Shaping a minibinder against a Marinicaulis monooxygenase

The starting design is a 92-residue minibinder that lays its helices 1 and 4 against a mostly helical face of the target, an antibiotic biosynthesis monooxygenase from Marinicaulis.

Target sequence: MIVVSGRIVVKEGALKKLRPVMQAMLAASRAEPGCIEYHYGPDLSDPDAFLVLEKWESWETLEAHFEKPHLKAWRAALAGAGLVSRTMWAADERELKEV

Starting design: SEEERKQAEDAFIGANRATIIVLESDDSDEVKKQIKLLEELIDELENGNDVEKVKKLLKKYVEVSKKVPSEKIEEMRDILVEFHEAYIEANR

Backbone model:
């Protein structure tokens, strides 16, 4: 199982207008083959930042996600609204422990 | 099924909203026409159910968007057409 985590920061005020697109992105991504979990969460320390958590069955299902039209639309909207920073990591879960 | 229809509808609404965000920094009259058509598409998808009206609005959007040479407009147009085709298939 592949775990993806990240943090995205946008320009001041951009997150409010992005929210409906973020909701569409979540719904479409959760419907993809091999998507186990897909979440956006607020960063309580920064109102212009949000956290990303994803779980995928395999590297192949995650790689297929990169080609989806809803992801392409999302990346374009993010750039148009004003992306400040994007940090994303993926790891194989077998090296994770429940705490 | 009704669930598949709703999923395709919501996805198409999302693509229209994403396109507006990409376009809204441009104050030109030609781009404002595009945004207005996308807003009409969203309104019909959310508040109506006239598939033929949706087809006409997208066709008009495609025509209007081609009058402005822009790589990002071309990219968003191609994405919207893909969502439109999924919407039509779900409403057969």
């Amino acid at each position: 199982m592949i775990v993806v985590s990240g943090r995205i920061v946008v320009k001041e005020g951009a997150l409010k207008k992005l929210r409906p697109v973020m909701q569409a992105m979540l719904a479409a991504s959760r419907a993809e083959p091999g998507c186990i979990e897909y979440h956006y969460g607020p960063d309580l320390s920064d109102p212009d930042a949000f956290l990303v958590l994803e779980k995928w069955e395999s590297w192949e299902t995650l790689e297929a996600h990169f080609e989806k039209p809803h992801l392409k639309a999302w990346r374009a909207a993010l750039a148009g609204a004003g992306l400040v920073s994007r940090t994303m990591w993926a790891a194989d879960e077998r090296e994770l422990k429940e705490v | 099924s009704e669930e598949e229809r709703k999923q395709a509808e919501d996805a198409f609404i999302g693509a229209n909203r994403a396109t507006i965000i990409v376009l809204e920094s441009d104050d030109s009259d030609e781009v404002k026409k595009q945004i207005k058509l996308l807003e009409e598409l969203i309104d019909e998808l959310e508040n109506g159910n006239d598939v033929e009206k949706v087809k006409k609005l997208l066709k008009k959007y495609v025509e209007v968007s081609k009058k402005v040479p822009s790589e990002k407009i071309e990219e968003m147009r191609d994405i919207l057409v893909e969502f439109h085709e999924a919407y039509i298939e779900a409403n057969r």

On binder helix 1, A18 meets target V21 and A73, I21 rests against target L18, A77 and A81, V22 touches target A76, and E24 forms a salt bridge with target K17. On helix 4, M76 meets target A76, I79 covers target K72 and A73, E82 lies against target P69, and F83 contacts target P69 and H70.

All structures and binding outcomes here are computed, and none is measured. Each mutant is built from and compared with the template, the best design so far. Substitutions are always in the binder.

1. What does K to L at position 66 do? Predicted affinity is essentially unchanged, and the template stays. Neither side chain at this helix 3 site keeps contact with the target, which probably explains why losing the charge matters so little.

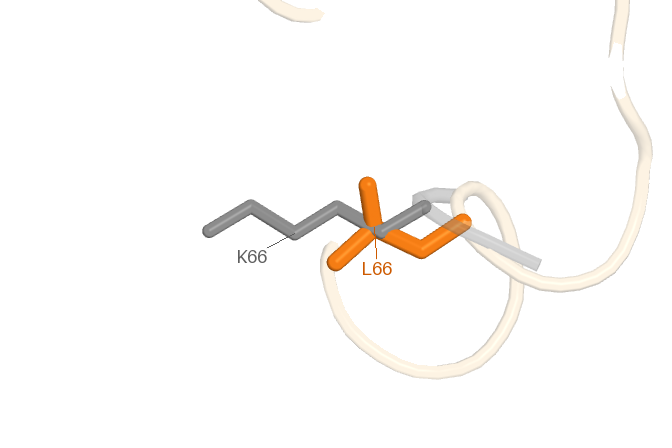
K to L at position 66, with the old side chain gray and the new one orange; target residues, blue in these close-ups, are too distant to appear. The close-ups each come from a single predicted structure, whose polar contacts are dashed; a bond that most other predictions lack is treated as absent in the text.

2. How does A to T at position 11 fare together with D to E at position 78? The mutant ranks lower. T11, on helix 1, gains contact with target A28, while position 78, on helix 4, stays clear of the target. Binder R17 and I21 also settle against target P20 and G80, respectively, so the added contacts do not explain the decline.

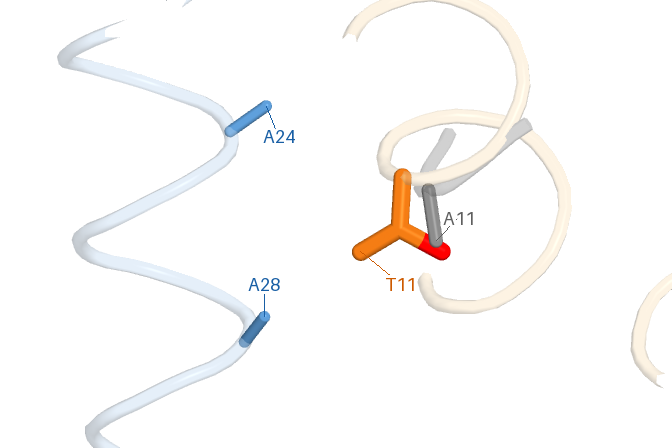
A to T at position 11, with target A24 and A28.

3. What about A to T at position 11 alone? The predicted effect is negative, so this substitution can hurt without the one at 78. T11 again reaches target A28, and binder R17 again meets target P20. Threonine suits helices less well than alanine, a possible cost that the new contacts may not repay here.

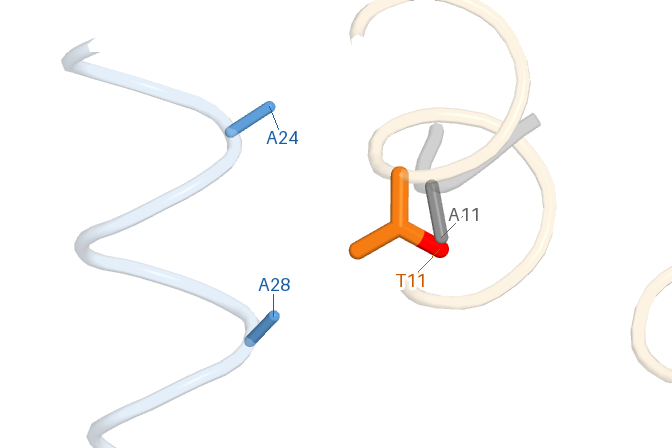
A to T at position 11, beside target A24 and A28.

4. What follows from I to G at position 79? Predicted affinity is far lower, and the model cannot place the binder reliably. Isoleucine covers target K72 and A73 from helix 4. Glycine removes that nonpolar surface and tends to loosen helices, and either effect could be responsible.

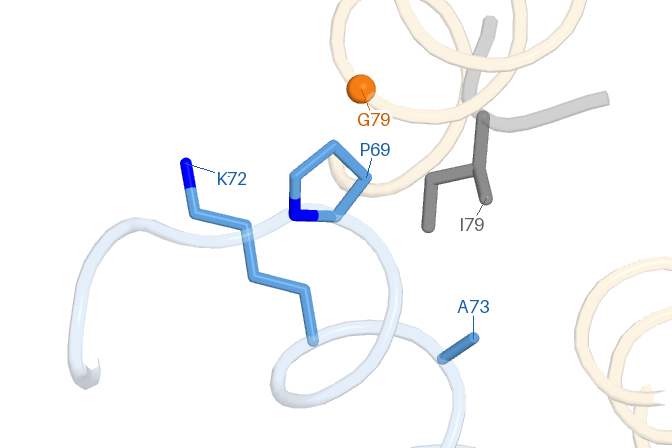
I to G at position 79, with target P69, K72 and A73.

5. How do R to S at position 17 and E to D at position 82 work together? The mutant is a much poorer predicted binder. On helix 1, R17 only grazes target P20 and V21, whereas S17 contacts P20, and binder I21 gains target K17 and G80. On helix 4, the shorter D82 nearly loses target P69. That retreat may matter, but the two substitutions cannot be separated.

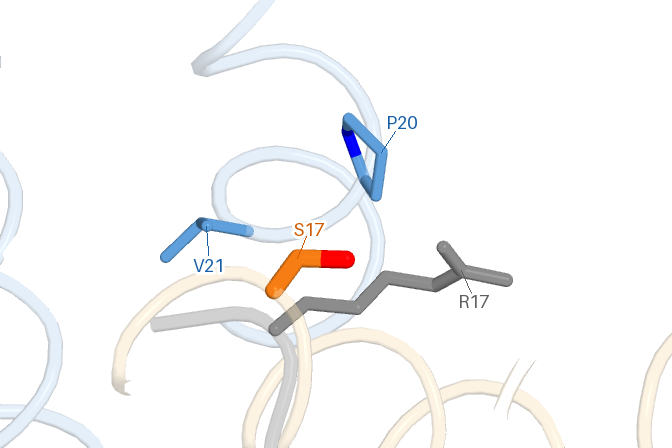
R to S at position 17, with target P20 and V21.

6. What is the effect of A to F at position 18? The mutant ranks far lower, with no dependable binding pose. Alanine on helix 1 fits against target V21 and A73, where two target helices come together. A phenyl ring probably needs more room than this spot offers.

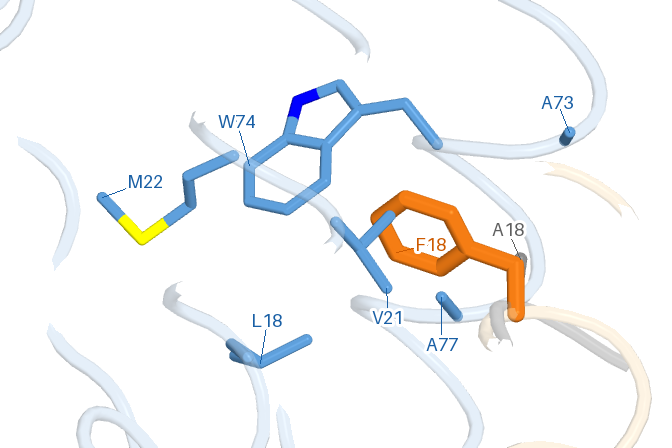
A to F at position 18, laid onto the template's pose, with target L18, V21, M22, A73, W74 and A77.

7. How does E to M at position 82 turn out? The predicted effect is strongly negative, and the binder's placement becomes uncertain. Methionine could in principle cover target P69 as glutamate does, so the result hints that the negative charge matters too.

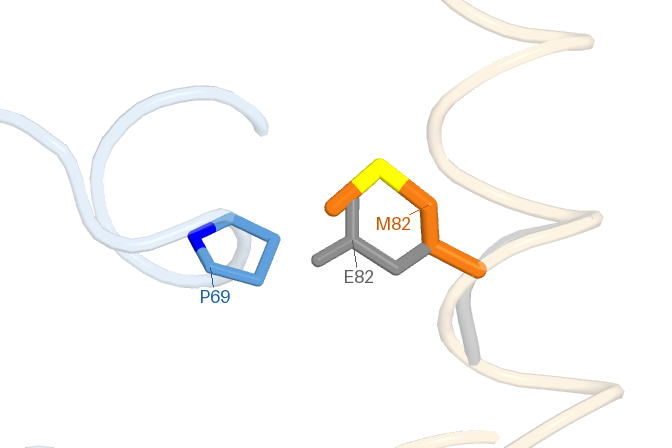
E to M at position 82, laid onto the template's pose, with target P69.

8. And R to M at position 17? Predicted affinity is much lower, and no trustworthy pose emerges. Arginine merely brushes target P20 and V21, so its contacts do not explain so large a loss. A flexible nonpolar chain does not appear to be enough here.

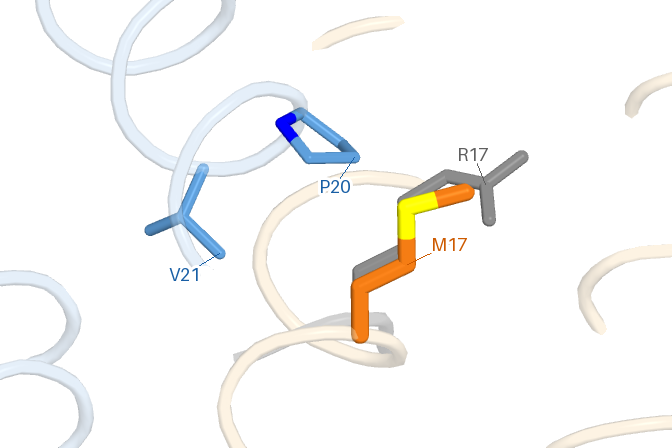
R to M at position 17, with target P20 and V21.

9. What comes of R to Y at position 17 with K to V at position 53? The mutant ranks higher and becomes the template, carrying both forward. Y17 rests on target P20, and binder I21 gains target G80, while position 53, on helix 3, has no lasting target contact before or after. Aromatic rings stack well on proline, making tyrosine the likelier contributor, though this pair cannot prove it.

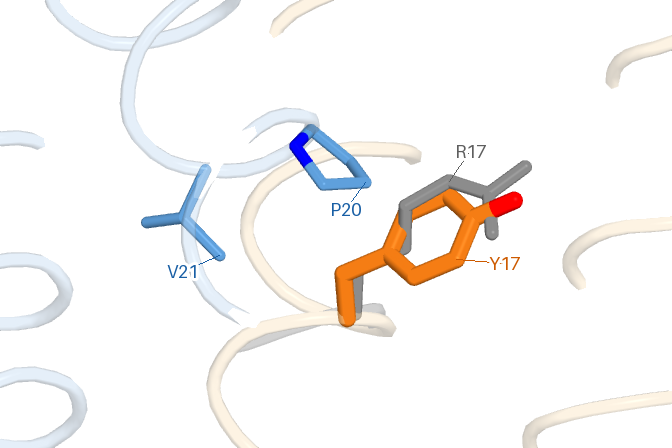
R to Y at position 17, with target P20 and V21.

10. How does Q to Y at position 7 compare? It gives a poorer predicted binder. Glutamine, early in helix 1, skims target A31, while tyrosine lies against both A28 and A31. The broader contact does not translate into a gain, and the reason is unclear.

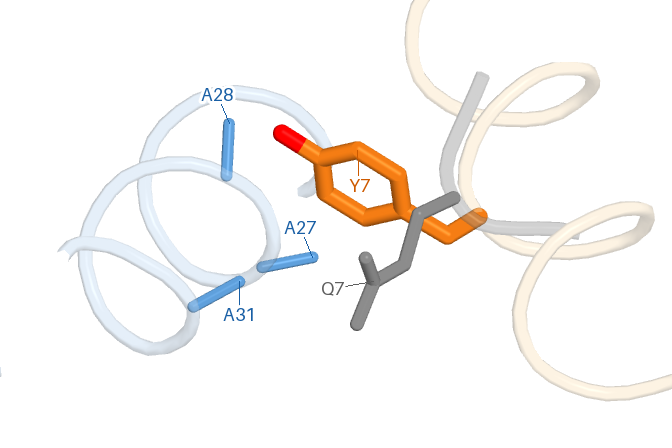
Q to Y at position 7, with target A27, A28 and A31.

11. What happens with Y to I at position 17? Predicted affinity is far lower, and the model loses confidence in the pose. Isoleucine is nonpolar but lacks the flat face that tyrosine presents to target P20. As with methionine, hydrophobicity alone seems insufficient.

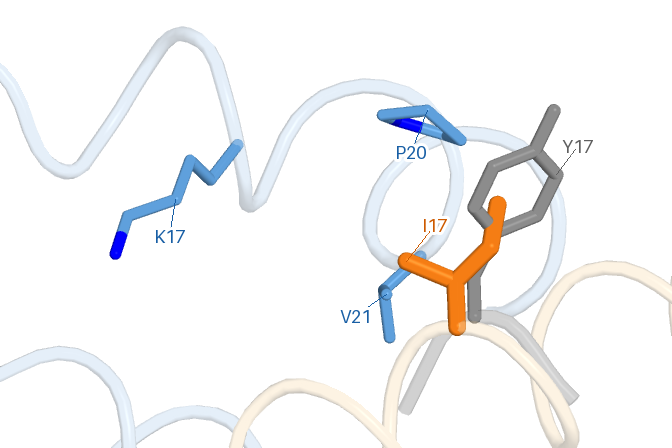
Y to I at position 17, with target K17, P20 and V21.

12. What does E to R at position 82 bring? The mutant ranks much lower. Where glutamate lies against target P69, arginine puts a positive charge near target K72. Repulsion is a plausible cause, and it fits the idea that this site prefers an acid.

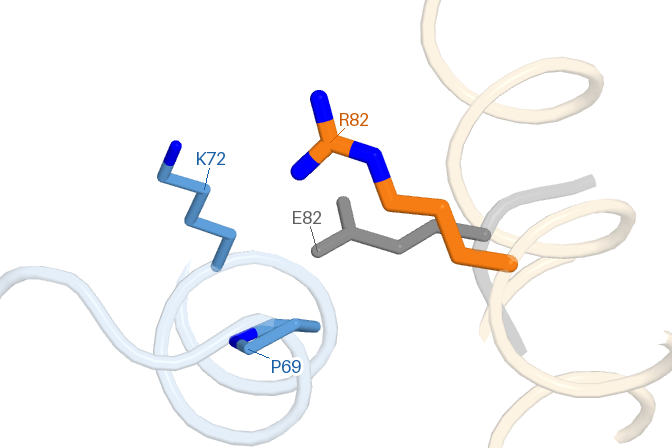
E to R at position 82, with target P69 and K72.

13. What about Y to F at position 17? The predicted effect is neutral, and the template keeps tyrosine. Phenylalanine preserves the contact with target P20, suggesting that the ring does the work and the hydroxyl is dispensable.

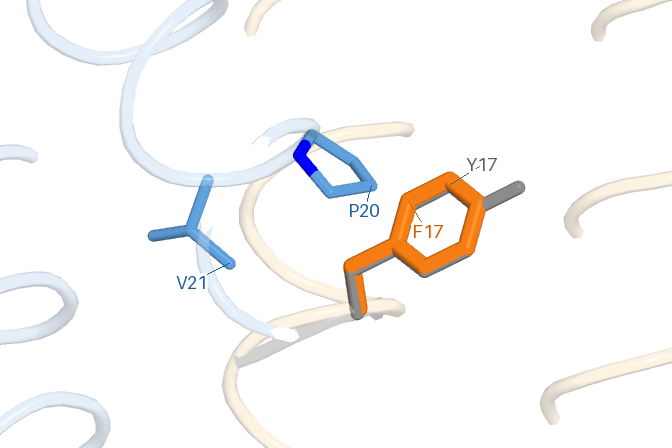
Y to F at position 17, with target P20 and V21.

14. How does F to L at position 83 fare? Predicted affinity is higher, and L83 enters the template. This helix 4 residue keeps target P69 but gives up H70, while binder Q7 gains target A31 and binder I79 gains P69. The smaller side chain may let both helices seat more closely.

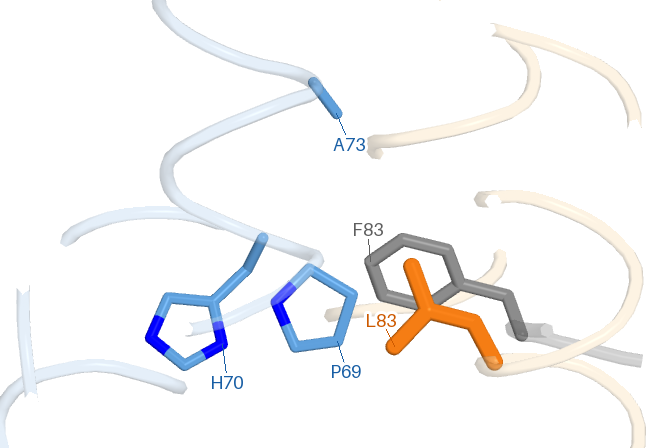
F to L at position 83, with target P69, H70 and A73.

15. What results from Y to R at position 17 plus L to F at position 83? The mutant is a far poorer predicted binder. R17 still touches target P20 and F83 regains target H70, but the new contacts of binder Q7 and I79 disappear. V53 is still present, so it seems unable to sustain the earlier gains by itself.

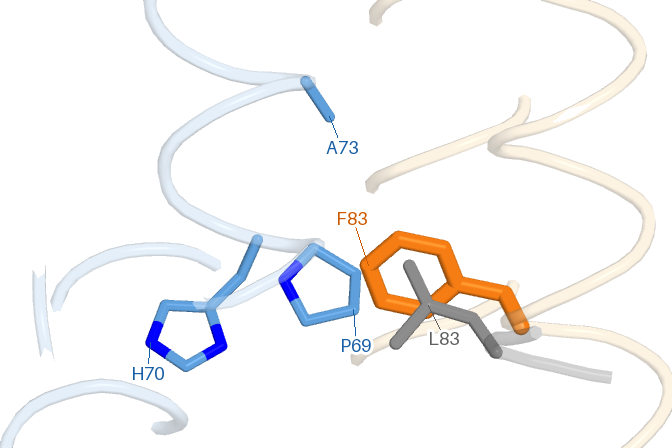
L to F at position 83, with target P69, H70 and A73.

16. What does D to M at position 10 do? The predicted effect is positive, and the mutant becomes the template. Aspartate on helix 1 touches target A27, while methionine spans both A24 and A27. A long nonpolar chain probably suits these alanine methyl groups better than a short, charged one.

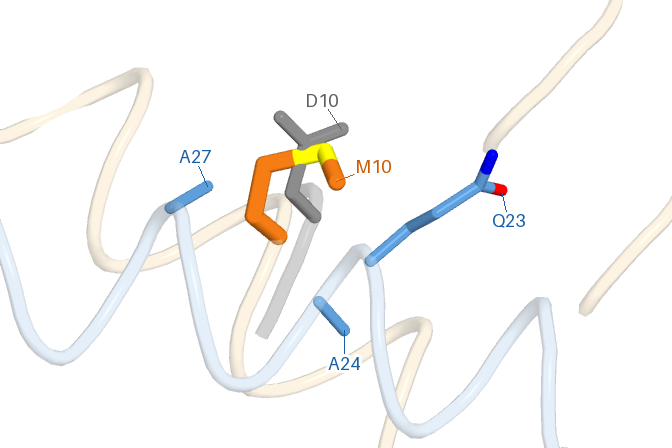
D to M at position 10, with target Q23, A24 and A27.

17. How does A to T at position 11 combine with E to A at position 82? The mutant ranks lower. A11 now lightly touches target A28 and H70, and T11 makes a firmer contact with A28. Alanine at 82 gives up both the charge and the contact with target P69, making it the likelier cause.

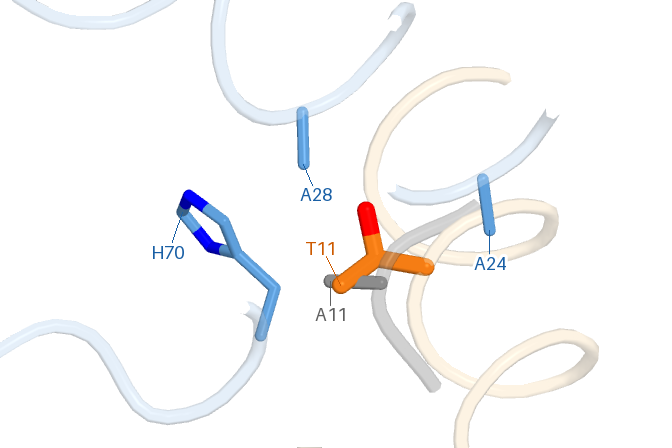
A to T at position 11, with target A24, A28 and H70.

18. What does A to T at position 11 do alone in this template? Predicted affinity is about the same, so A11 stays. T11 again meets target A28, but its earlier penalty is absent, so its effect appears to depend on the surrounding design. This also points to A82 as the source of the previous mutant's loss.

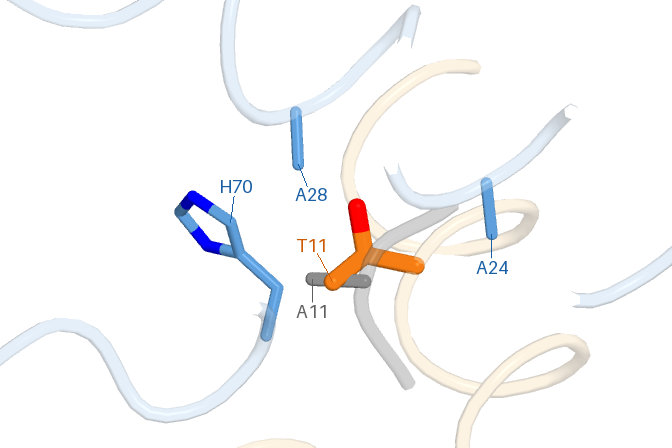
A to T at position 11, near target A24, A28 and H70.

19. What about A to T at position 11 with K to E at position 36? The mutant ranks level with the template, which is retained. T11 contacts target A28 as before. Position 36, on helix 2, makes no stable target contact with either charge, consistent with the reversal having little effect.

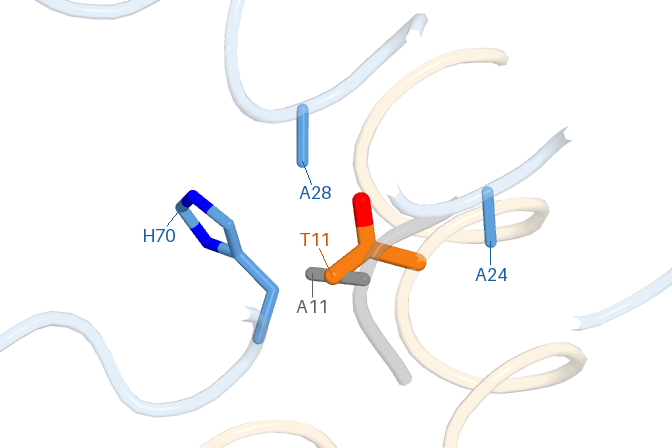
A to T at position 11, alongside target A24, A28 and H70.

The best design is mutant 16, which carries M10, Y17, V53 and L83. It ranks far higher than the start, and its interface is predicted with confidence.

Final design: SEEERKQAEMAFIGANYATIIVLESDDSDEVKKQIKLLEELIDELENGNDVEVVKKLLKKYVEVSKKVPSEKIEEMRDILVELHEAYIEANR

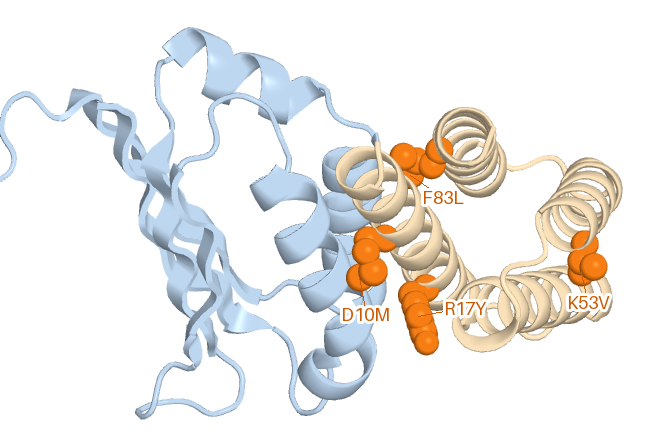
The final complex, with the target pale blue, the binder pale orange and the side chains that differ from the start as orange spheres.

The predictions favor closely fitted, mostly nonpolar side chains against this target's alanine- and proline-rich helices. On binder helix 1, that means methionine at 10 over target A24 and A27, an aromatic ring at 17 against target P20, and a small residue at 18 beside target V21 and A73. On helix 4, they favor isoleucine at 79 across target P69, K72 and A73, leucine at 83 against P69, and glutamate at 82, touching P69 near the positive K72. Binder I21, V22 and M76 add nonpolar contacts and E24 pairs with target K17, although these four are never varied.

The predictions argue against bulky rings at binder positions 7, 18 and 83, methionine or isoleucine at 17, glycine at 79, and removing or reversing the charge at 82. Threonine at 11 brings no predicted gain despite touching more of the target, so an added contact is worth keeping only when the whole design ranks higher with it.